# Shaping a minibinder against a tautomerase domain

An isoleucine stands out from a helix of the target, a 4-oxalocrotonate tautomerase domain-containing protein from a Clostridiaceae bacterium. Charged side chains surround it, and a glycine-containing loop follows. This site was the docking surface for a helical minibinder of 73 residues.

Target sequence: MPVITIKSKDSERKPELQKFAEEISIKTGIAVSRIQVIAEYYSAEDFFTNNVHAIISISISEKNDKNTIQELMQACASIAAKHFSVEENQIAVTAYPVGTGYLFVNNHFI

Starting binder: SMTPDERIERRAKAYQEIYAKLGEKGARKYAAEWLEEGEEFAAKAGPQLSKKSKKLLKKLLKKVRKLKKKVDG

Structure prediction before any mutation:
Amino acid sequence: MPVITIKSKDSERKPELQKFAEEISIKTGIAVSRIQVIAEYYSAEDFFTNNVHAIISISISEKNDKNTIQELMQACASIAAKHFSVEENQIAVTAYPVGTGYLFVNNHFI
Amino acid sequence: SMTPDERIERRAKAYQEIYAKLGEKGARKYAAEWLEEGEEFAAKAGPQLSKKSKKLLKKLLKKVRKLKKKVDG
């Protein structure tokens, strides 16, 4: 269950999160029901970056191989850039692999 | 790492899920994107697919082309 958190300065141009998840699913082949997307908006004084418009954090099970995780990171950068109308190199993405047994969903450790 | 056969199976399930969620009219807005991704996959991985997976890819592309053909205008 990938959890994608999109962090940006609060502005008029905001991603449509359901559409974002659908586009991620199309690009990566990950089922849309397995994708969670959260947007976090910051005031100008709480968001400082150098040449980066948005920062994306991905929580994803380590059961996914590195190639799959990196494809997801690239898809997030590409799709977020479209939603914000910026270049892909203005989106930074970090993945946080979650160890087996450290995700609790539907009353099960996975 | 995930094989080409596994990748096409995963994509077919993802397509089905979006179609089920949005219906034909809603899924139609993604027809161009699906076609682009499916054709790119066919070009890059097609020769490596099993016969079963080639049939699945053909079936998927046929459905997407039909969906795109119904685009208004």

All structures and binding changes here were predicted by a computational model, and none was measured. Each mutant was built from the best design so far, the current lead, and compared with it. Mutations are always in the binder, and residues of the target are labelled as such.

## The first helix and its neighbours

The first mutant combined R to I at position 10, E to D at position 33 and E to R at position 37. R10 had hydrogen-bonded to the backbone of target T28 and rested on target G29. E33 lay near the like-charged target E23, and E37 formed a salt bridge with target K27. With these mutations introduced, predicted affinity fell. The complex could not be placed reliably, though the lost hydrogen bond or an arginine facing a lysine may have contributed.

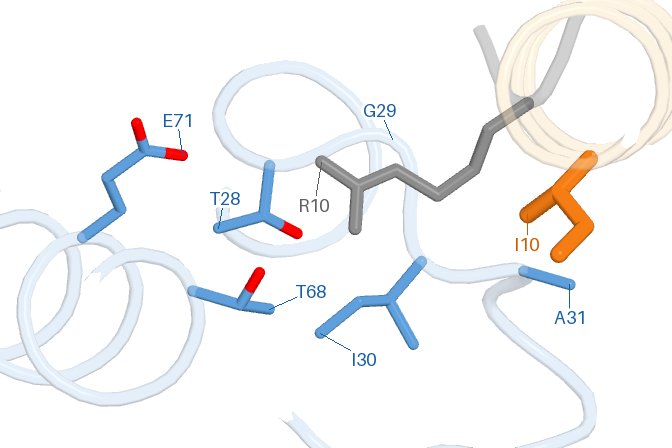
R to I at position 10 near target T28 and G29, with the old side chain gray, the new one orange and the target blue. Here and below, any dashes link polar atoms that lie close in one sampled model; the text counts only contacts that most of the models share.

Next came R to K at position 10, K to R at position 21 and L to D at position 22. Besides the loop contacts of R10, K21 had grazed target Q18, E22 and V32, and L22 had leaned on target E22. This mutant behaved as a compromised binder in the model, with no dependable pose. An aspartate beside target E22 could be repulsive, but it was not tested alone.

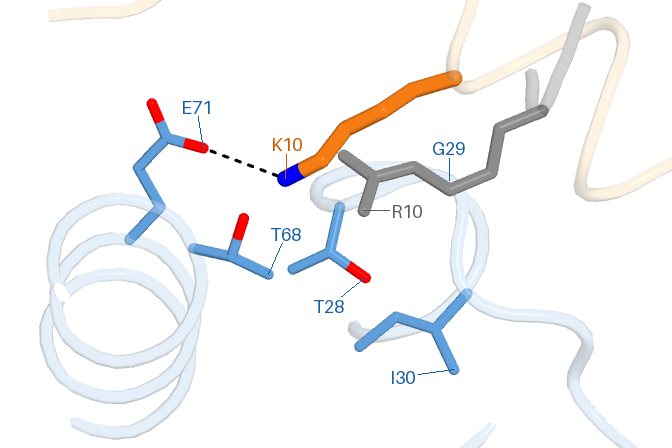
R to K at position 10, near target T28, G29 and I30.

I to L at position 18 altered a residue lying against target I26 and V32. Next to the current lead, this mutant was predicted to bind far better. L18 kept both contacts and also reached target E22. Elsewhere, binder E37 settled against target I26, while binder E17 lost its contact with target A31 and its hydrogen bond to the backbone of target V32. Leucine branches farther from the backbone than isoleucine, which probably suited both this patch and the binder's helix. The mutation was carried forward.

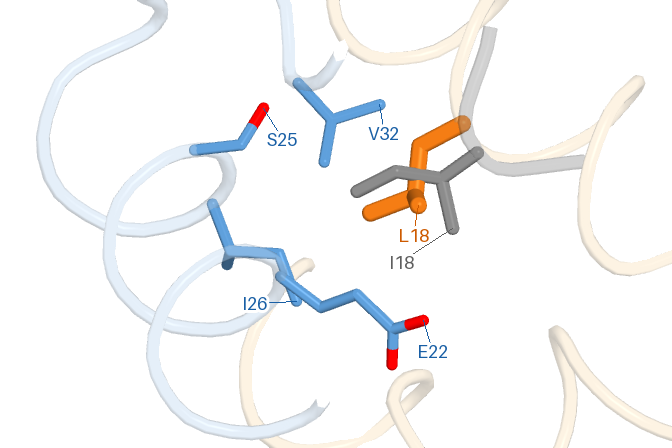
I to L at position 18, with target E22, I26 and V32.

## Along the target's glycine loop

A to L at position 14 was paired with E to D at position 17. A14 had sat on target G29, while E17 touched target V32 and hydrogen-bonded to the side chain and backbone of target S33. The computed binding call was a large loss. No trustworthy pose emerged to separate the two effects.

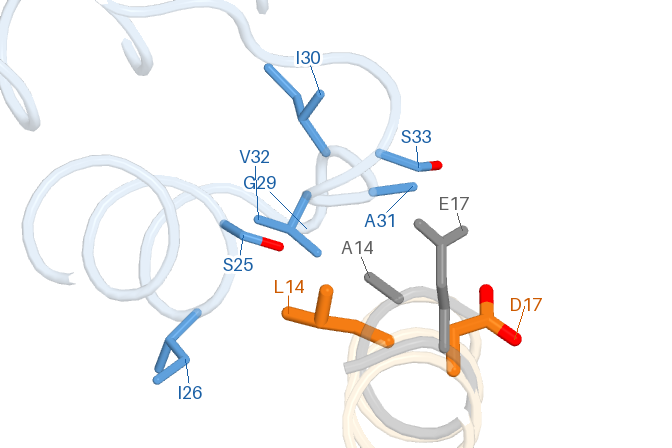
A to L at position 14 and E to D at position 17, beside target G29, A31, V32 and S33.

A to L at position 14 was then made alone, replacing the methyl group over target G29. There was reason to expect much weaker binding, and the pose was again uncertain. Leucine was thus enough for a large predicted loss. Glycine lets a partner approach the backbone closely, and a bulky side chain probably prevented that approach.

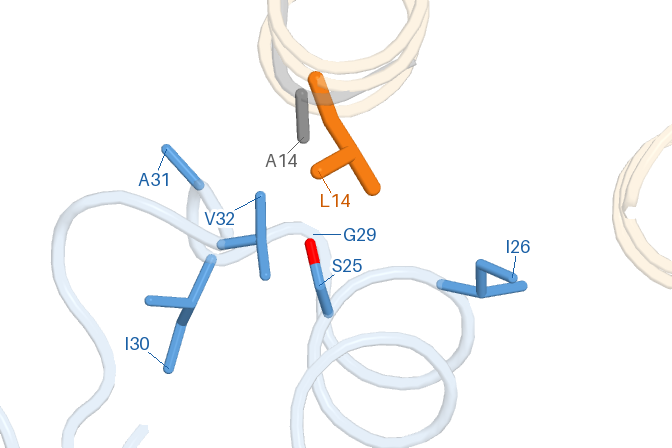
A to L at position 14, beside target I26, G29 and A31.

Another mutant carried R to H at position 11, E to Q at position 17 and E to M at position 37. R11 had hydrogen-bonded to the backbone of target I26 and K27, E17 had held target S33, and E37 had met target I26 and K27. The modelled interaction was essentially unaffected. H11 lay against target T28 and G29, and Q17 kept the bonds to target S33 while adding one to the backbone of target V32. M37 only brushed the target, and binder R10 lost its hydrogen bond. Gains and losses may have cancelled.

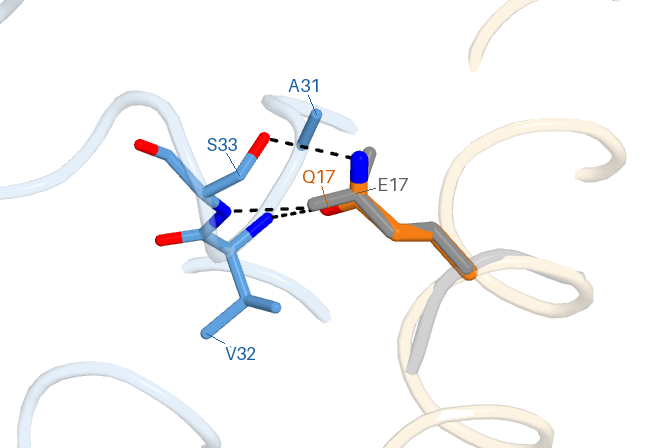
E to Q at position 17, with target A31, V32 and S33.

S to G at position 1, which had only skimmed target D65, accompanied E to D at position 17, the partner of target S33. With both introduced, predicted affinity fell. G1 remained marginal. D17 still hydrogen-bonded to target S33 and gained a bond to the backbone of target V32, while its packing shifted from target V32 and S33 to A31. The shorter side chain may have fitted less well, but the contacts gave no clear explanation.

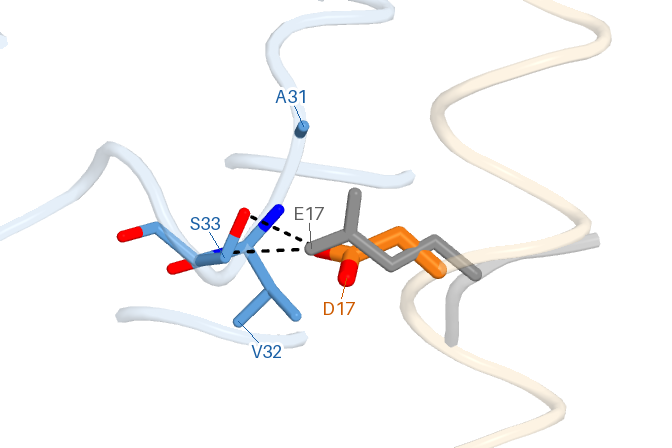
E to D at position 17, with target A31, V32 and S33.

## Acidic residues on either side

R to E at position 7 reversed the charge of a residue that formed a salt bridge with target E71. The mutant behaved as a severely compromised binder in the model. E7 now sat close to that same glutamate, so attraction had probably become repulsion.

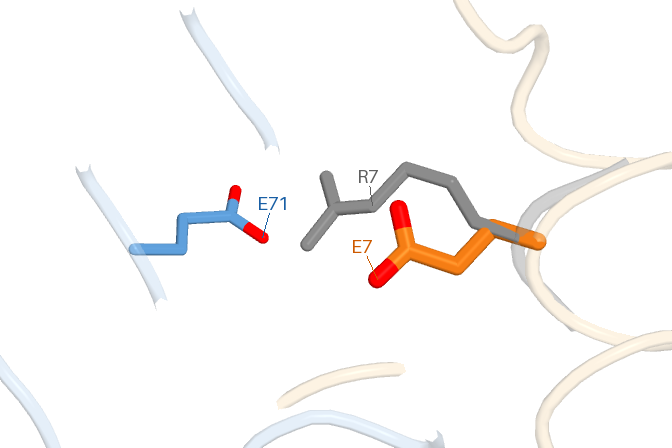
R to E at position 7, with target E71.

E to P at position 33 came with S to G at position 53. E33 had been near target E23, and S53, in the third helix, had no lasting contact. Next to the current lead, this mutant was predicted to bind better. P33 lightly touched target I26, and G53 stayed out of the interface. Relief of charge repulsion was a plausible cause, consistent with the earlier loss in a mutant that kept an acid here, though neither mutation was isolated. Both were carried forward.

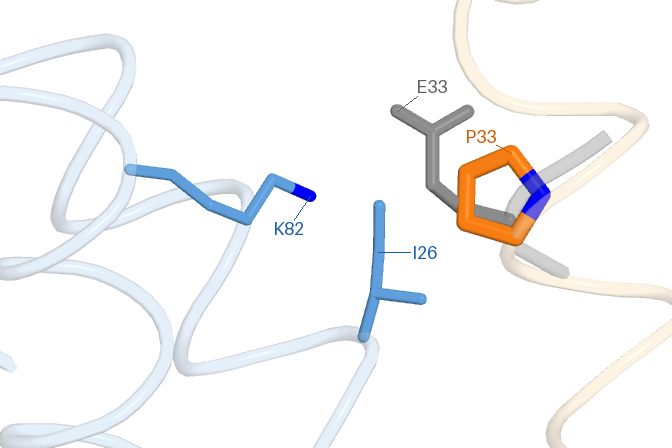
E to P at position 33, with target I26 and K82.

## Around target I26 and farther out

R to S at position 10, L to R at position 18 and E to I at position 37 were made together. R10 had rested on target G29, L18 on target E22, I26 and V32, and E37 on target I26 and K27. The computed binding call was a large loss, and the binder found no reliable placement. A charge in the hydrophobic patch was one likely cost.

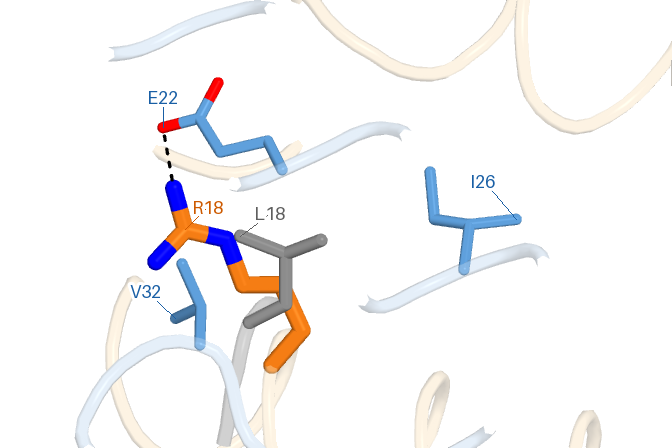
L to R at position 18, with target E22, I26 and V32.

A to S at position 45 changed a second-helix residue with no persistent target contact. There was reason to expect binding neither stronger nor weaker. S45 also stayed clear of the target, which probably explained the indifference.

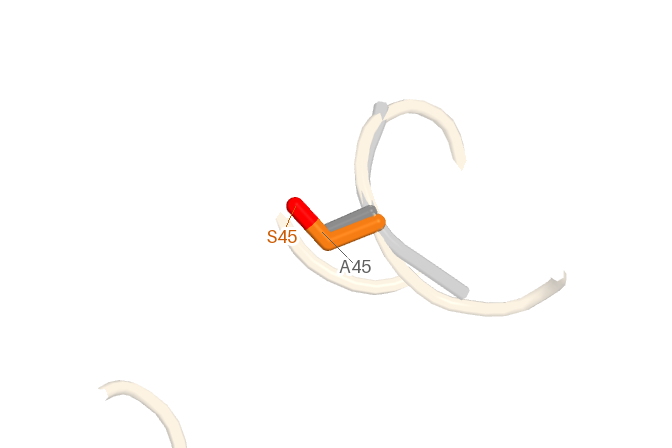
A to S at position 45, with no target residue close enough to be drawn.

L to S at position 18 and K to W at position 21 replaced the leucine on the hydrophobic patch and a lysine at its fringe. The modelled interaction suffered badly, leaving no credible pose. Serine may have left target I26 and V32 poorly covered, or tryptophan may have crowded the edge.

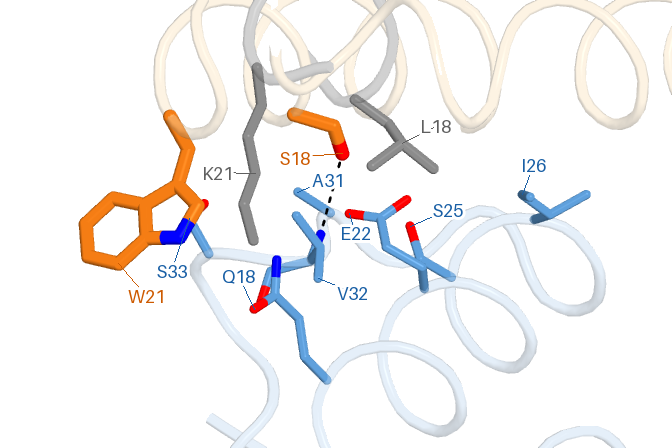
L to S at position 18 and K to W at position 21, near target Q18, E22, I26 and V32.

A further mutant combined R to Y at position 7, L to A at position 18 and K to R at position 21. The old residues had bridged to target E71, covered the patch and grazed its rim, respectively. With these mutations introduced, predicted affinity fell sharply. The pose was unresolved, but losing a salt bridge and hydrophobic bulk together offered a likely reason.

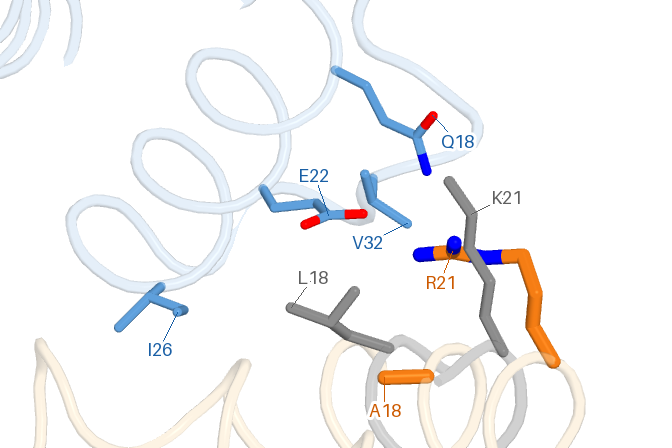
L to A at position 18 and K to R at position 21, laid onto the earlier design's pose near target E22, I26 and V32.

## The second helix

K to E at position 29, E to A at position 37 and G to V at position 38 all fell in the second helix. K29 had faintly contacted target E22, E37 had touched target I26 and paired with target K27, and G38 had no regular partner. This mutant behaved as an improved binder in the model. A37 kept the contact with target I26 without the salt bridge, while E29 and V38 made no stable contacts.

The first helix also shifted its contacts. Binder R11 took over from R10 on target G29, A14 reached target A31, and Y15 hydrogen-bonded to the backbone of target I26. The binder may have seated more snugly, though no single mutation could be credited. All three were carried forward.

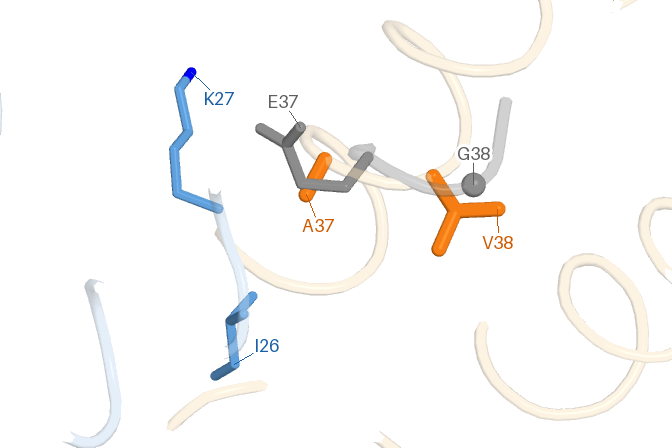
E to A at position 37 and G to V at position 38, near target I26 and K27.

## The length of the first helix

R to E at position 7, R to P at position 11 and K to G at position 21 each removed a positive charge. In the current lead, R7 bridged to target D65 and E71, R11 bonded to the backbone of target I26 and K27, and K21 paired with target E22. Next to that lead, the mutant was predicted to bind far worse, with no well-defined pose. The reversal at position 7 had already been costly alone, and proline and glycine may also have destabilised the helix.

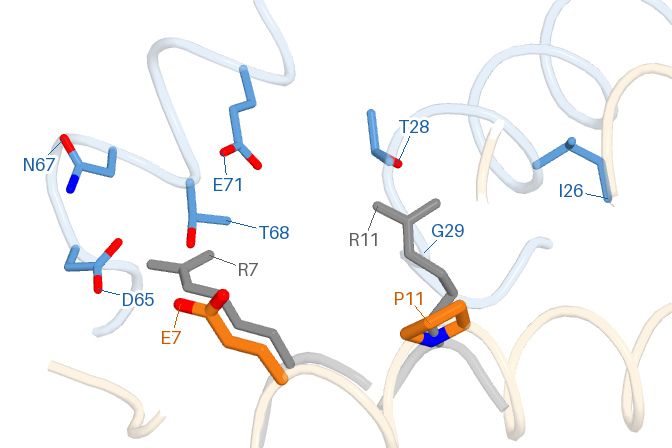
R to P at position 11 and R to E at position 7, near target T28, G29, D65 and E71.

R to G at position 7 was combined with Y to F at position 15. R7 had held target D65 and E71, and Y15 had both touched target I26 and bonded to its backbone. The computed binding call was a loss. Neither new residue kept a steady contact. Binder R11 left its former partners for target E71 and the backbone of target T28, and R10 returned to target G29. This rearrangement apparently did not make up for the missing arginine and hydroxyl.

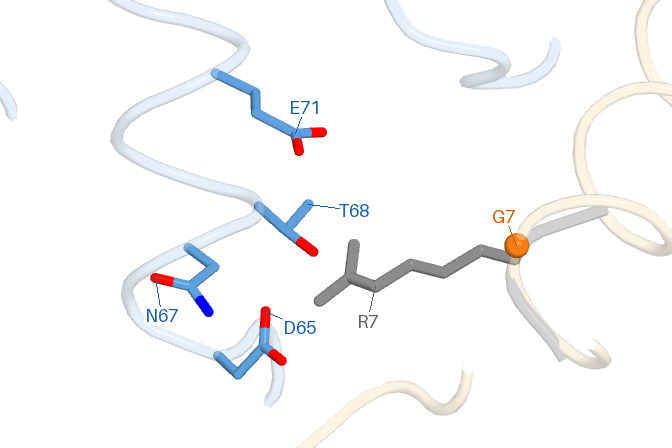
R to G at position 7, near target D65 and E71.

R to F at position 7 and L to Y at position 18 put aromatic rings in place of the salt-bridging arginine and the leucine on target I26 and V32. There was reason to expect much weaker binding, and no convincing pose was found. Phenylalanine could not pair with the acids, and tyrosine may have been too large for the patch.

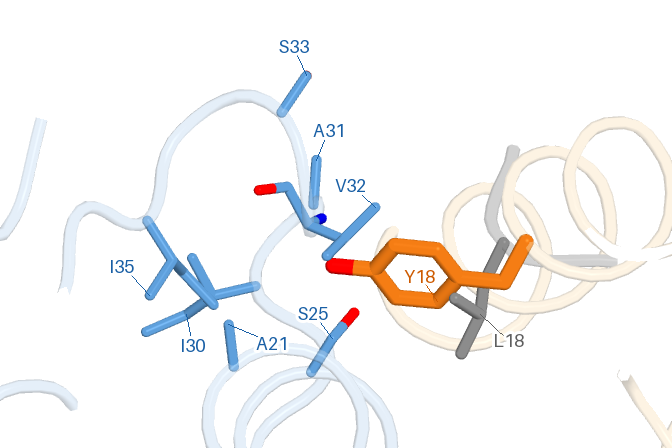
L to Y at position 18, laid onto the earlier design's pose near target S25, I30 and V32.

## What this target wants

The best design carried I to L at position 18, K to E at position 29, E to P at position 33, E to A at position 37, G to V at position 38 and S to G at position 53. It was predicted to bind far better than the starting design, with a confidently modelled interface.

Final binder: SMTPDERIERRAKAYQELYAKLGEKGAREYAAPWLEAVEEFAAKAGPQLSKKGKKLLKKLLKKVRKLKKKVDG

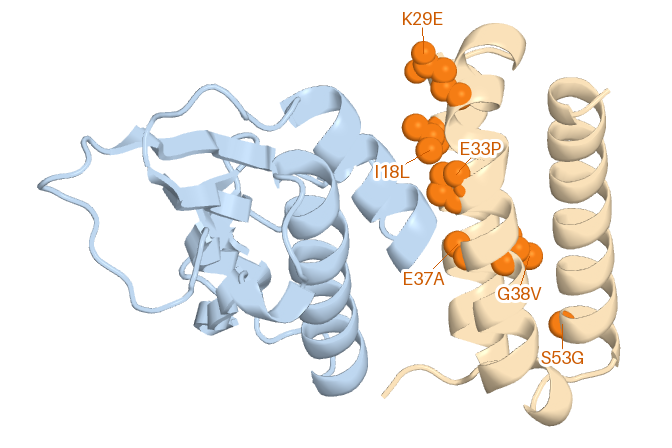
The final complex, with the target pale blue, the binder pale orange and the side chains that differ from the start as orange spheres.

The predictions favored a hydrophobic collar around target I26, formed by binder Y15, L18, Y30, W34 and A37. Single mutations gave the clearest lessons: leucine over isoleucine at position 18, small alanine over leucine at position 14 against target G29, and arginine over glutamate at position 7, facing target D65 and E71.

Polar contacts completed the modelled interface. Binder R11 and Y15 bonded to the target's backbone, and E17 held target S33, a role glutamine also filled. K21 and Y30 engaged target E22. E40 paired with target K27, so a salt bridge from position 37 appeared dispensable.

The predictions argued against bulk at position 14 and an acid at position 7. Less firmly, because these came in combinations, they disfavored small, charged or aromatic residues at position 18 and an acid at position 33 beside target E23.